Fitting an antibody to a KH domain-containing protein

The starting design is an antibody Fv that sits across several strands and neighboring helices of its target, a KH domain-containing protein from unclassified Candidatus Hadarchaeia. All structures and binding effects here are computed predictions, not lab measurements.

Target sequence: MIALVVRRGEIRFAVGRGGKVVRALERRFQAKIRIVEEGTETRKLAQDLLTPAKLLGVNVLYAGGKKEYRVRVPHSHLKRLPASINGIQIVLAKLTNKNIKLAFE

Starting design: VH: QVQLKESGPGLVQPSQTLSLTCTVSGFSPTEYRDNWVRQATGRGLEWMGGVNSKGSTSYNSALKSRLTITRDTSKSQVFLKMHSLQSEDTATYYCARKDYGPDEDGVEEYAWGQGTTVTVSS VL: DIQMTQSPASLSASLGETVTIECRASEDIYNYLAWYQQKPGKSPQLLIYNAKDLLTGVPSRFSGSGSGTQYSLKINSLQSEDVASYFCQHQLLPPRTFGGGTKLELK

Co-folded model of the target and the binder:
Amino acid sequence: MIALVVRRGEIRFAVGRGGKVVRALERRFQAKIRIVEEGTETRKLAQDLLTPAKLLGVNVLYAGGKKEYRVRVPHSHLKRLPASINGIQIVLAKLTNKNIKLAFE
Amino acid sequence: QVQLKESGPGLVQPSQTLSLTCTVSGFSPTEYRDNWVRQATGRGLEWMGGVNSKGSTSYNSALKSRLTITRDTSKSQVFLKMHSLQSEDTATYYCARKDYGPDEDGVEEYAWGQGTTVTVSS
Amino acid sequence: DIQMTQSPASLSASLGETVTIECRASEDIYNYLAWYQQKPGKSPQLLIYNAKDLLTGVPSRFSGSGSGTQYSLKINSLQSEDVASYFCQHQLLPPRTFGGGTKLELK
Repeated sequence: MIALVVRRGEIRFAVGRGGKVVRALERRFQAKIRIVEEGTETRKLAQDLLTPAKLLGVNVLYAGGKKEYRVRVPHSHLKRLPASINGIQIVLAKLTNKNIKLAFE
Repeated sequence: QVQLKESGPGLVQPSQTLSLTCTVSGFSPTEYRDNWVRQATGRGLEWMGGVNSKGSTSYNSALKSRLTITRDTSKSQVFLKMHSLQSEDTATYYCARKDYGPDEDGVEEYAWGQGTTVTVSS
Repeated sequence: DIQMTQSPASLSASLGETVTIECRASEDIYNYLAWYQQKPGKSPQLLIYNAKDLLTGVPSRFSGSGSGTQYSLKINSLQSEDVASYFCQHQLLPPRTFGGGTKLELK
């Protein structure tokens, strides 16, 4: 998964008419591409990167003195993920600067 | 913290229905998953099924046809009902909870009950 | 269903030895793996979650490793209190099945 960060209000330029630009990029890079705006909060980013899978919520956990952000997804939606579990976790972690773990419920 | 206790009959006859209750006490957050696990004497653990805080259930495919898991959130209780008991169903039955904590400052907890022994014999 | 194969089924070792228990999943479980310790007559106790993360209060001589379908529990410098049965469990999706267990005994 590749996330392209754009300035606020500029998503339509990166997606293109009918999504043609983003689909051309996906074919070129052989990867799922998601366009996100800079400054977007964690919950919104999680929703955007998970679609068409649903976001149930985000929980903050303290385990061994470390914060972990549990991004909860219905367990029936594993096959709806737009990319691998690891790919989504890495991209979300880089975008949010948080320790991200998906959880399937 | 969270404590779980199983209760039910110790002895049941073949072909009858098993009914077990798991009573949960202590502070419990809004997001959790409760599970039933059994262990025959000297054998491994078998995950039977579970129910989450929203009422969604899941079952071991080998047990699904005769197993029902329900809950009563007002009493902090989870129930197991299993039909058509056989001698192979003789085991210690555990309930266990995975807590996810609240949306902020939660602590993940894994709690097991002490187990209840069920013997299926004529 | 994801099947968990655990080896060995039993293990004998001396105090101070390092032991390794293996757990194999029938498909990728993305490090959604737990390790449990069960002493005779007791309920299972969680040691490790997310394949590698020790639960608070677990001695540092326990460690988990692996990825994909292949995972290990290691006990460095075996102590007498480590005599128990050990189980892996995947925690990816229901049914969240257990491995067959490993009974660890002292020589």

Binder residues are marked HC (heavy chain) or LC (light chain), and numbering is sequential along each chain. The HC CDR3 loop hydrogen-bonds through its backbone to target Asn59 and Val60, while HC Glu108 and HC Glu31 form salt bridges with target Arg70 and Arg72, respectively. LC CDR1 rests against target Ile85 and Phe104, LC CDR2 meets target Glu68 and Lys101, and LC CDR3 covers target His75, Leu78 and Phe104. Each candidate is made from, and compared with, the best design so far, called the parent.

1. Does changing LC tyrosine 32 to phenylalanine and LC asparagine 50 to tryptophan raise, lower or preserve binding? Prediction: It lowers it. In the parent, LC Tyr32 hydrogen-bonds to target Gln89 and the backbone of target Leu102, and LC Asn50 to target Glu68. Phenylalanine keeps the ring but lacks the hydroxyl, while tryptophan puts bulk in place of a small amide. Lost polar contacts may be the cause, but the candidate cannot be placed reliably, and neither substitution can be singled out.

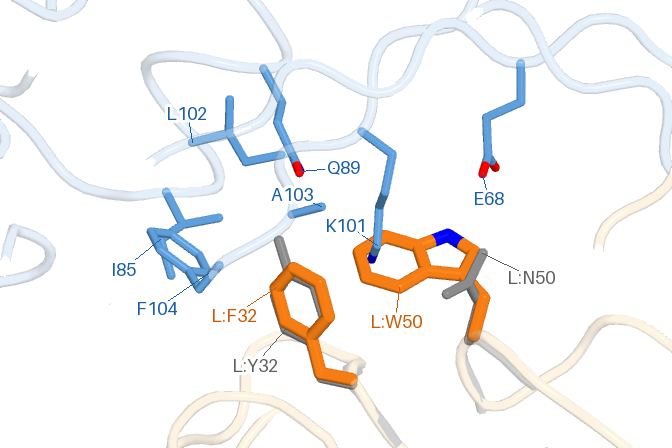
LC tyrosine 32 to phenylalanine and asparagine 50 to tryptophan, laid onto the parent's pose near target Glu68, Gln89 and Leu102, with old side chains gray, new ones orange and target residues blue. Throughout, dashed lines are the polar contacts of just the one model drawn; only those that persist from model to model count as bonds in the text.

2. Would you expect HC glutamate 31 to lysine, with LC asparagine 50 to glutamine, to help the binder engage? Prediction: No, it should hinder engagement. Lysine puts a positive charge where HC Glu31 pairs with target Arg72, and glutamine lengthens the amide that bonds to target Glu68. Repulsion or a misplaced amide could each hurt, though the new contacts are too uncertain to tell.

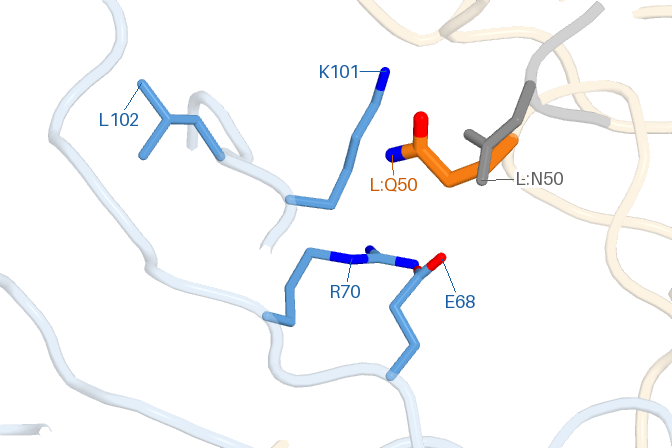
LC asparagine 50 to glutamine, beside target Glu68, Arg70 and Lys101.

3. What is the expected affinity change for HC glutamate 31 to asparagine plus LC asparagine 50 to lysine? Prediction: A decrease. Neutral asparagine cannot keep the salt bridge to target Arg72. Lysine could in principle pair with target Glu68, but would also approach the positive target Lys101. Without a dependable structure, either explanation is an inference.

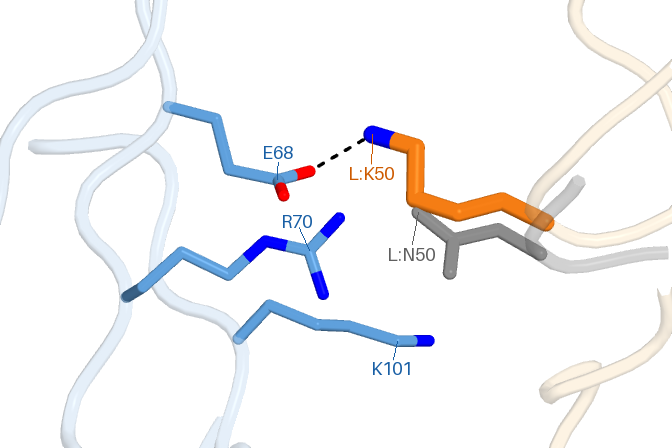
LC asparagine 50 to lysine, beside target Glu68, Arg70 and Lys101.

4. Any binding penalty from HC tyrosine 110 to phenylalanine? Prediction: None; it's a bonus. HC Tyr110, in CDR3, has no consistent contact with the target, whereas phenylalanine just grazes target Leu61. Shedding the hydroxyl may suit that nonpolar neighbor, although so light a touch hardly explains the gain. This candidate becomes the parent.

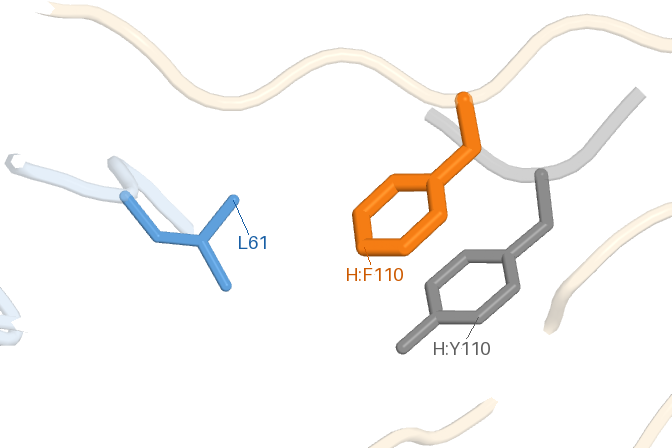
HC tyrosine 110 to phenylalanine, near target Leu61.

5. Does changing LC asparagine 50 to tryptophan and LC leucine 54 to isoleucine raise, lower or preserve binding? Prediction: It lowers it. Tryptophan still leans on target Lys101 but gives up the hydrogen bond to target Glu68, and LC Tyr32 loses its own contact with that lysine. LC Ile54 gains a backbone hydrogen bond to target Gly64, which the leucine only brushes. That bond apparently cannot offset the disruption around the bulky ring.

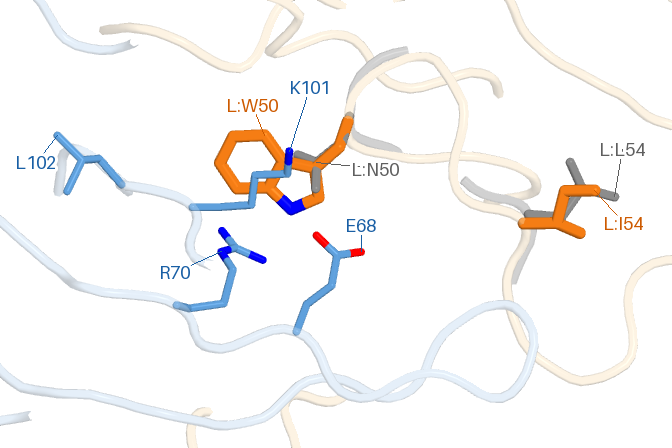
LC asparagine 50 to tryptophan and leucine 54 to isoleucine, with target Glu68, Arg70 and Lys101.

6. Would you expect HC glutamate 108 to proline to help the binder engage? Prediction: No, it should hinder engagement severely. In the parent, HC Glu108 bonds backbone to backbone with target Val60, lies against target Leu61 and forms a salt bridge with target Arg70. Proline has neither the charge nor a backbone NH, and it restricts the loop's shape. It probably disrupts this strand pairing, though no trustworthy pose emerges.

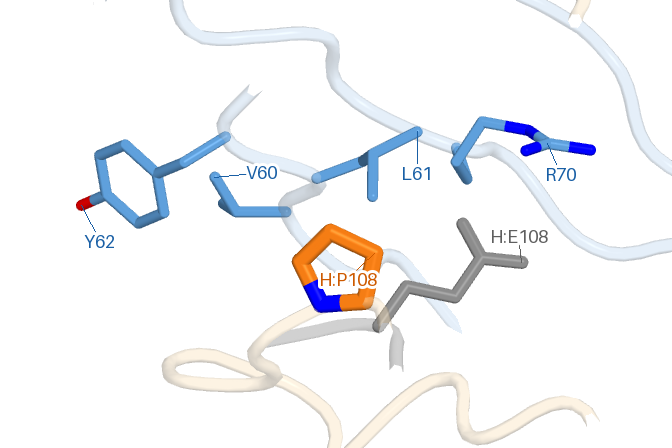
HC glutamate 108 to proline, laid onto the parent's pose near target Val60, Leu61 and Arg70.

7. What is the expected affinity change for LC tyrosine 32 to glycine plus LC tyrosine 49 to glycine? Prediction: A large decrease. Besides making hydrogen bonds, LC Tyr32 nestles among target Ile85, Lys101, Leu102 and Phe104. LC Tyr49, a framework residue, covers target Leu61 and Ala63. The candidate's placement is unresolved, but glycine would presumably leave both patches bare and loosen the backbone.

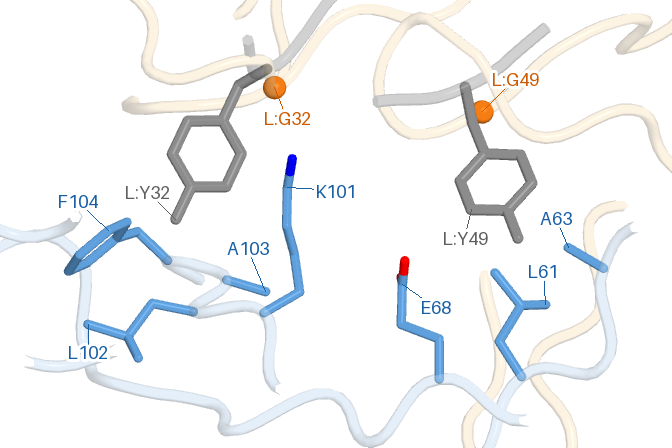
LC tyrosines 32 and 49 to glycine, with target Leu61, Ala63, Leu102 and Phe104.

8. Any binding penalty from HC glycine 101 to leucine? Prediction: None, and no bonus either. At this CDR3 position, glycine and leucine alike only skim target Asn59. There seems to be room for a side chain but little for it to grip, so the parent keeps glycine.

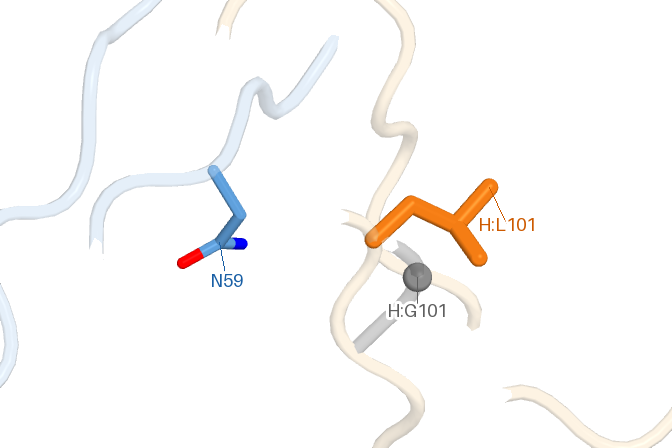
HC glycine 101 to leucine, near target Asn59.

9. Does changing HC tyrosine 100 to aspartate and HC glutamate 108 to tyrosine raise, lower or preserve binding? Prediction: It lowers it sharply. HC Tyr100 lies against target Asn59, Arg72 and Glu105, hydrogen-bonding to the last. Aspartate removes the ring and may repel that glutamate, while HC Tyr108 cannot form the salt bridge to target Arg70. No clear binding mode emerges, and either substitution could be responsible.

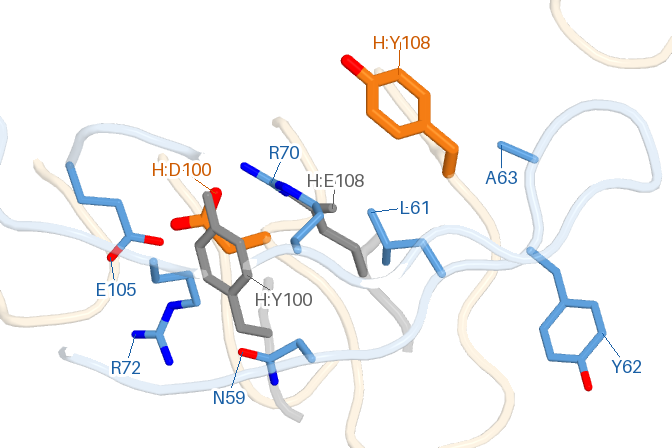
HC tyrosine 100 to aspartate and glutamate 108 to tyrosine, with target Asn59, Arg70, Arg72 and Glu105.

10. Would you expect LC leucine 93 to phenylalanine to help the binder engage? Prediction: No, it should hinder engagement. LC Leu93, in CDR3, fits against target His75, Leu78 and Phe104. Phenylalanine keeps the histidine and leucine contacts but loses target Phe104, suggesting that a large, flat ring fits this patch poorly.

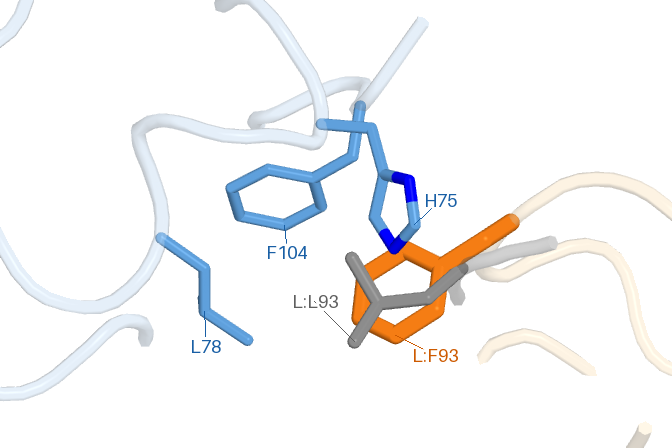
LC leucine 93 to phenylalanine, with target His75, Leu78 and Phe104.

11. What is the expected affinity change for LC leucine 54 to isoleucine alone? Prediction: None to speak of. Leucine brushes target Ala63 and Gly64, and isoleucine brushes only the glycine, so this CDR2 side chain seems peripheral. The parent stays, and the result points to LC Trp50 as the likely problem in candidate 5.

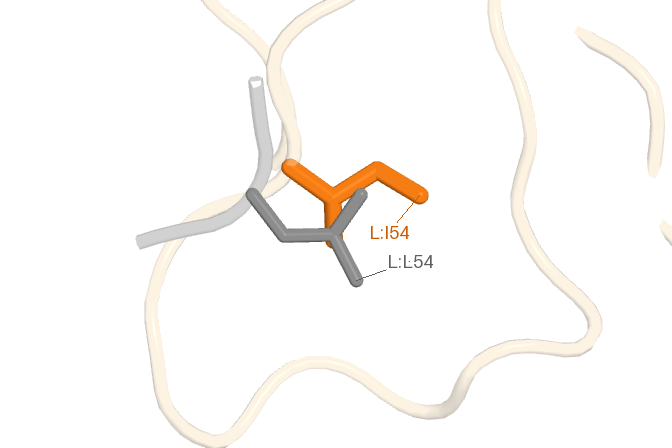
LC leucine 54 to isoleucine, with no target residue close enough to be drawn.

12. Any binding penalty from LC tyrosine 32 to aspartate? Prediction: Yes, a heavy penalty. Tyrosine offers a ring to target Ile85 and Phe104 while reaching target Gln89 and the Leu102 backbone. Aspartate is probably too short for those bonds, and its charge would be costly to bury among nonpolar groups. Where this candidate would sit remains uncertain.

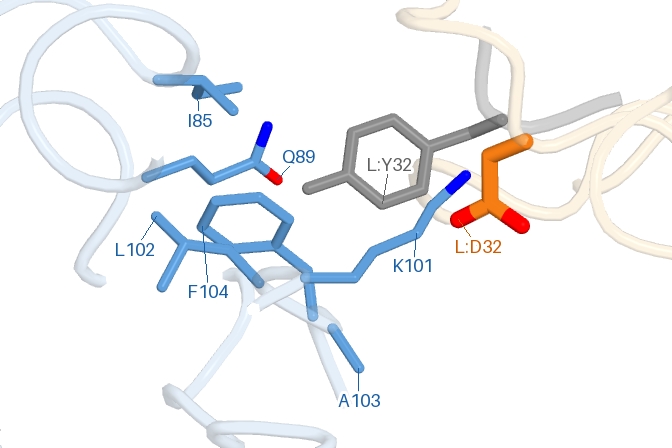
LC tyrosine 32 to aspartate, with target Ile85, Gln89, Leu102 and Phe104.

13. Does changing LC leucine 93 to valine raise, lower or preserve binding? Prediction: It raises it. Valine holds on to target His75 and Phe104 but drops target Leu78, and HC Gly106 loses its backbone bond to target Val60. These losses do not explain the gain, though the contrast with phenylalanine suggests that a compact side chain fits more easily. Valine joins HC Phe110 in the new parent.

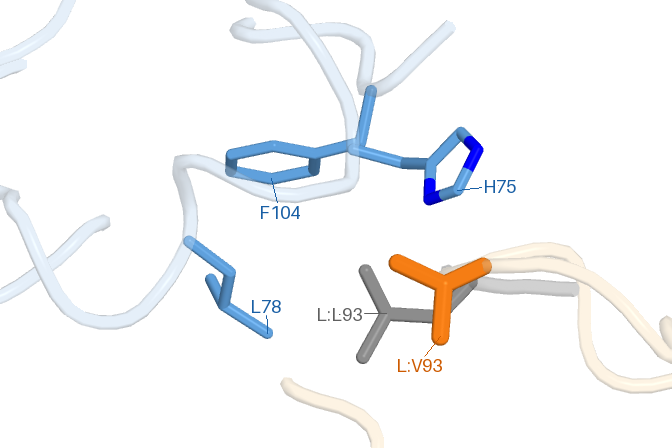
LC leucine 93 to valine, with target His75, Leu78 and Phe104.

14. Would you expect HC glutamate 31 to aspartate to help the binder engage? Prediction: No, engagement seems unaffected. The shorter CDR1 acid keeps the salt bridge to target Arg72 without lying against it, and HC Gly101 loses a backbone hydrogen bond to target Asn59. Charge may matter more than length here, which is consistent with candidates 2 and 3. The parent keeps glutamate.

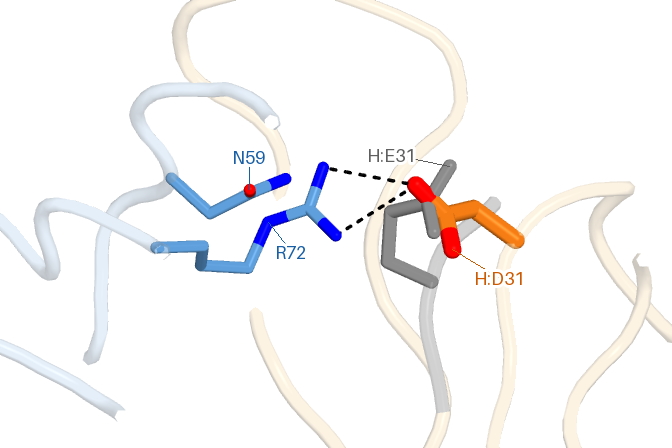
HC glutamate 31 to aspartate, with target Asn59 and Arg72.

15. What is the expected affinity change for HC asparagine 52 to arginine plus LC leucine 55 to methionine? Prediction: An increase. Neither original CDR2 residue contacts the target consistently. LC Met55 now reaches target Ala63, while HC Arg52 sits near target Arg72, normally an unfavorable pairing. Elsewhere, LC Asp53 gains a salt bridge to target Lys66 and HC Gly106 regains its bond to target Val60, but HC Glu31 loses its packing against target Arg72 and HC Gly101 its bond to target Asn59. The gains plausibly outweigh the costs, though neither substitution can take sole credit. Both are carried forward.

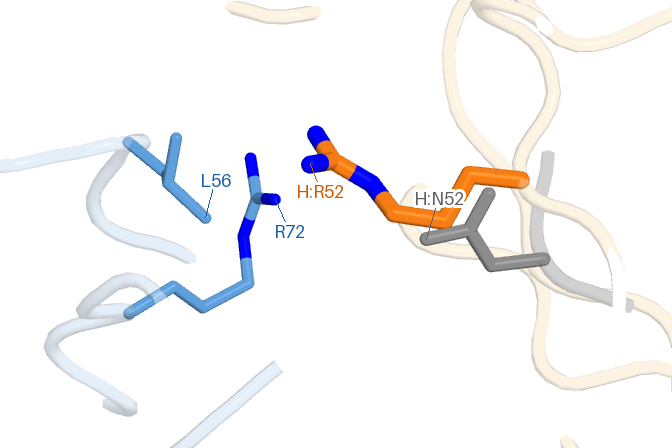
HC asparagine 52 to arginine, with target Leu56 and Arg72.

16. Any binding penalty from LC proline 94 to alanine? Prediction: Yes, a penalty. Proline rests on target His75, whereas alanine makes no lasting contact, and HC Glu108 also loses its packing against target Arg70. The proline ring probably supplies both contact surface and stiffness to LC CDR3, and the parent retains it.

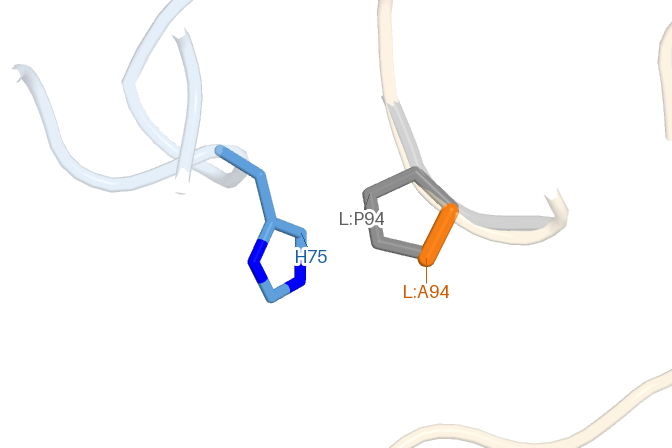
LC proline 94 to alanine, near target His75.

The best design overall is candidate 15, which carries HC asparagine 52 to arginine, HC tyrosine 110 to phenylalanine, LC leucine 55 to methionine and LC leucine 93 to valine. It is predicted to bind far better than the starting design, with moderate confidence in the modelled interface.

Final design: VH: QVQLKESGPGLVQPSQTLSLTCTVSGFSPTEYRDNWVRQATGRGLEWMGGVRSKGSTSYNSALKSRLTITRDTSKSQVFLKMHSLQSEDTATYYCARKDYGPDEDGVEEFAWGQGTTVTVSS VL: DIQMTQSPASLSASLGETVTIECRASEDIYNYLAWYQQKPGKSPQLLIYNAKDLMTGVPSRFSGSGSGTQYSLKINSLQSEDVASYFCQHQLVPPRTFGGGTKLELK

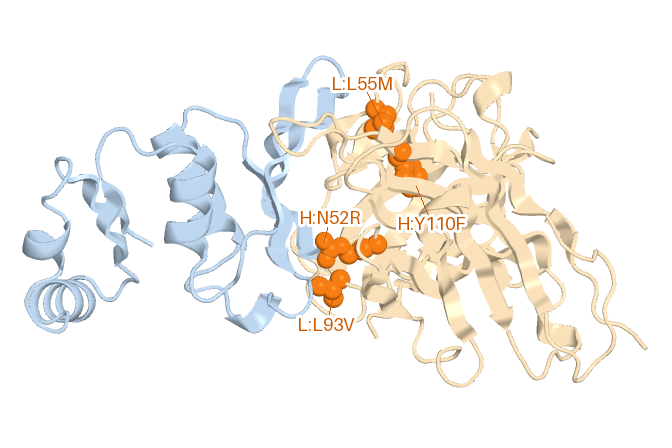
The final complex, with the target pale blue, the binder pale orange and side chains that differ from the start as orange spheres.

So what does this target want from a binder? The predictions favor tyrosine at LC 32, combining ring contact at target Ile85 and Phe104 with hydrogen bonds to target Gln89 and Leu102. They also favor glutamate at HC 108, pairing with target Arg70 while its backbone bonds to target Val60. Around target His75, Leu78 and Phe104, they prefer a compact valine at LC 93, followed by proline at LC 94.

With less certainty, because the evidence comes mostly from paired substitutions, they favor an acid at HC 31, a small amide at LC 50, and tyrosines at HC 100 and LC 49. Near target Leu61 and Ala63, modelled gains come with nonpolar side chains: HC Phe110, and LC Met55 in company with HC Arg52. The tested changes at HC 101 and LC 54 offer little on their own. The predictions argue against stripping the ring from LC 32, putting proline at HC 108, adding aromatic bulk at LC 50 or LC 93, and trimming LC Pro94 to alanine.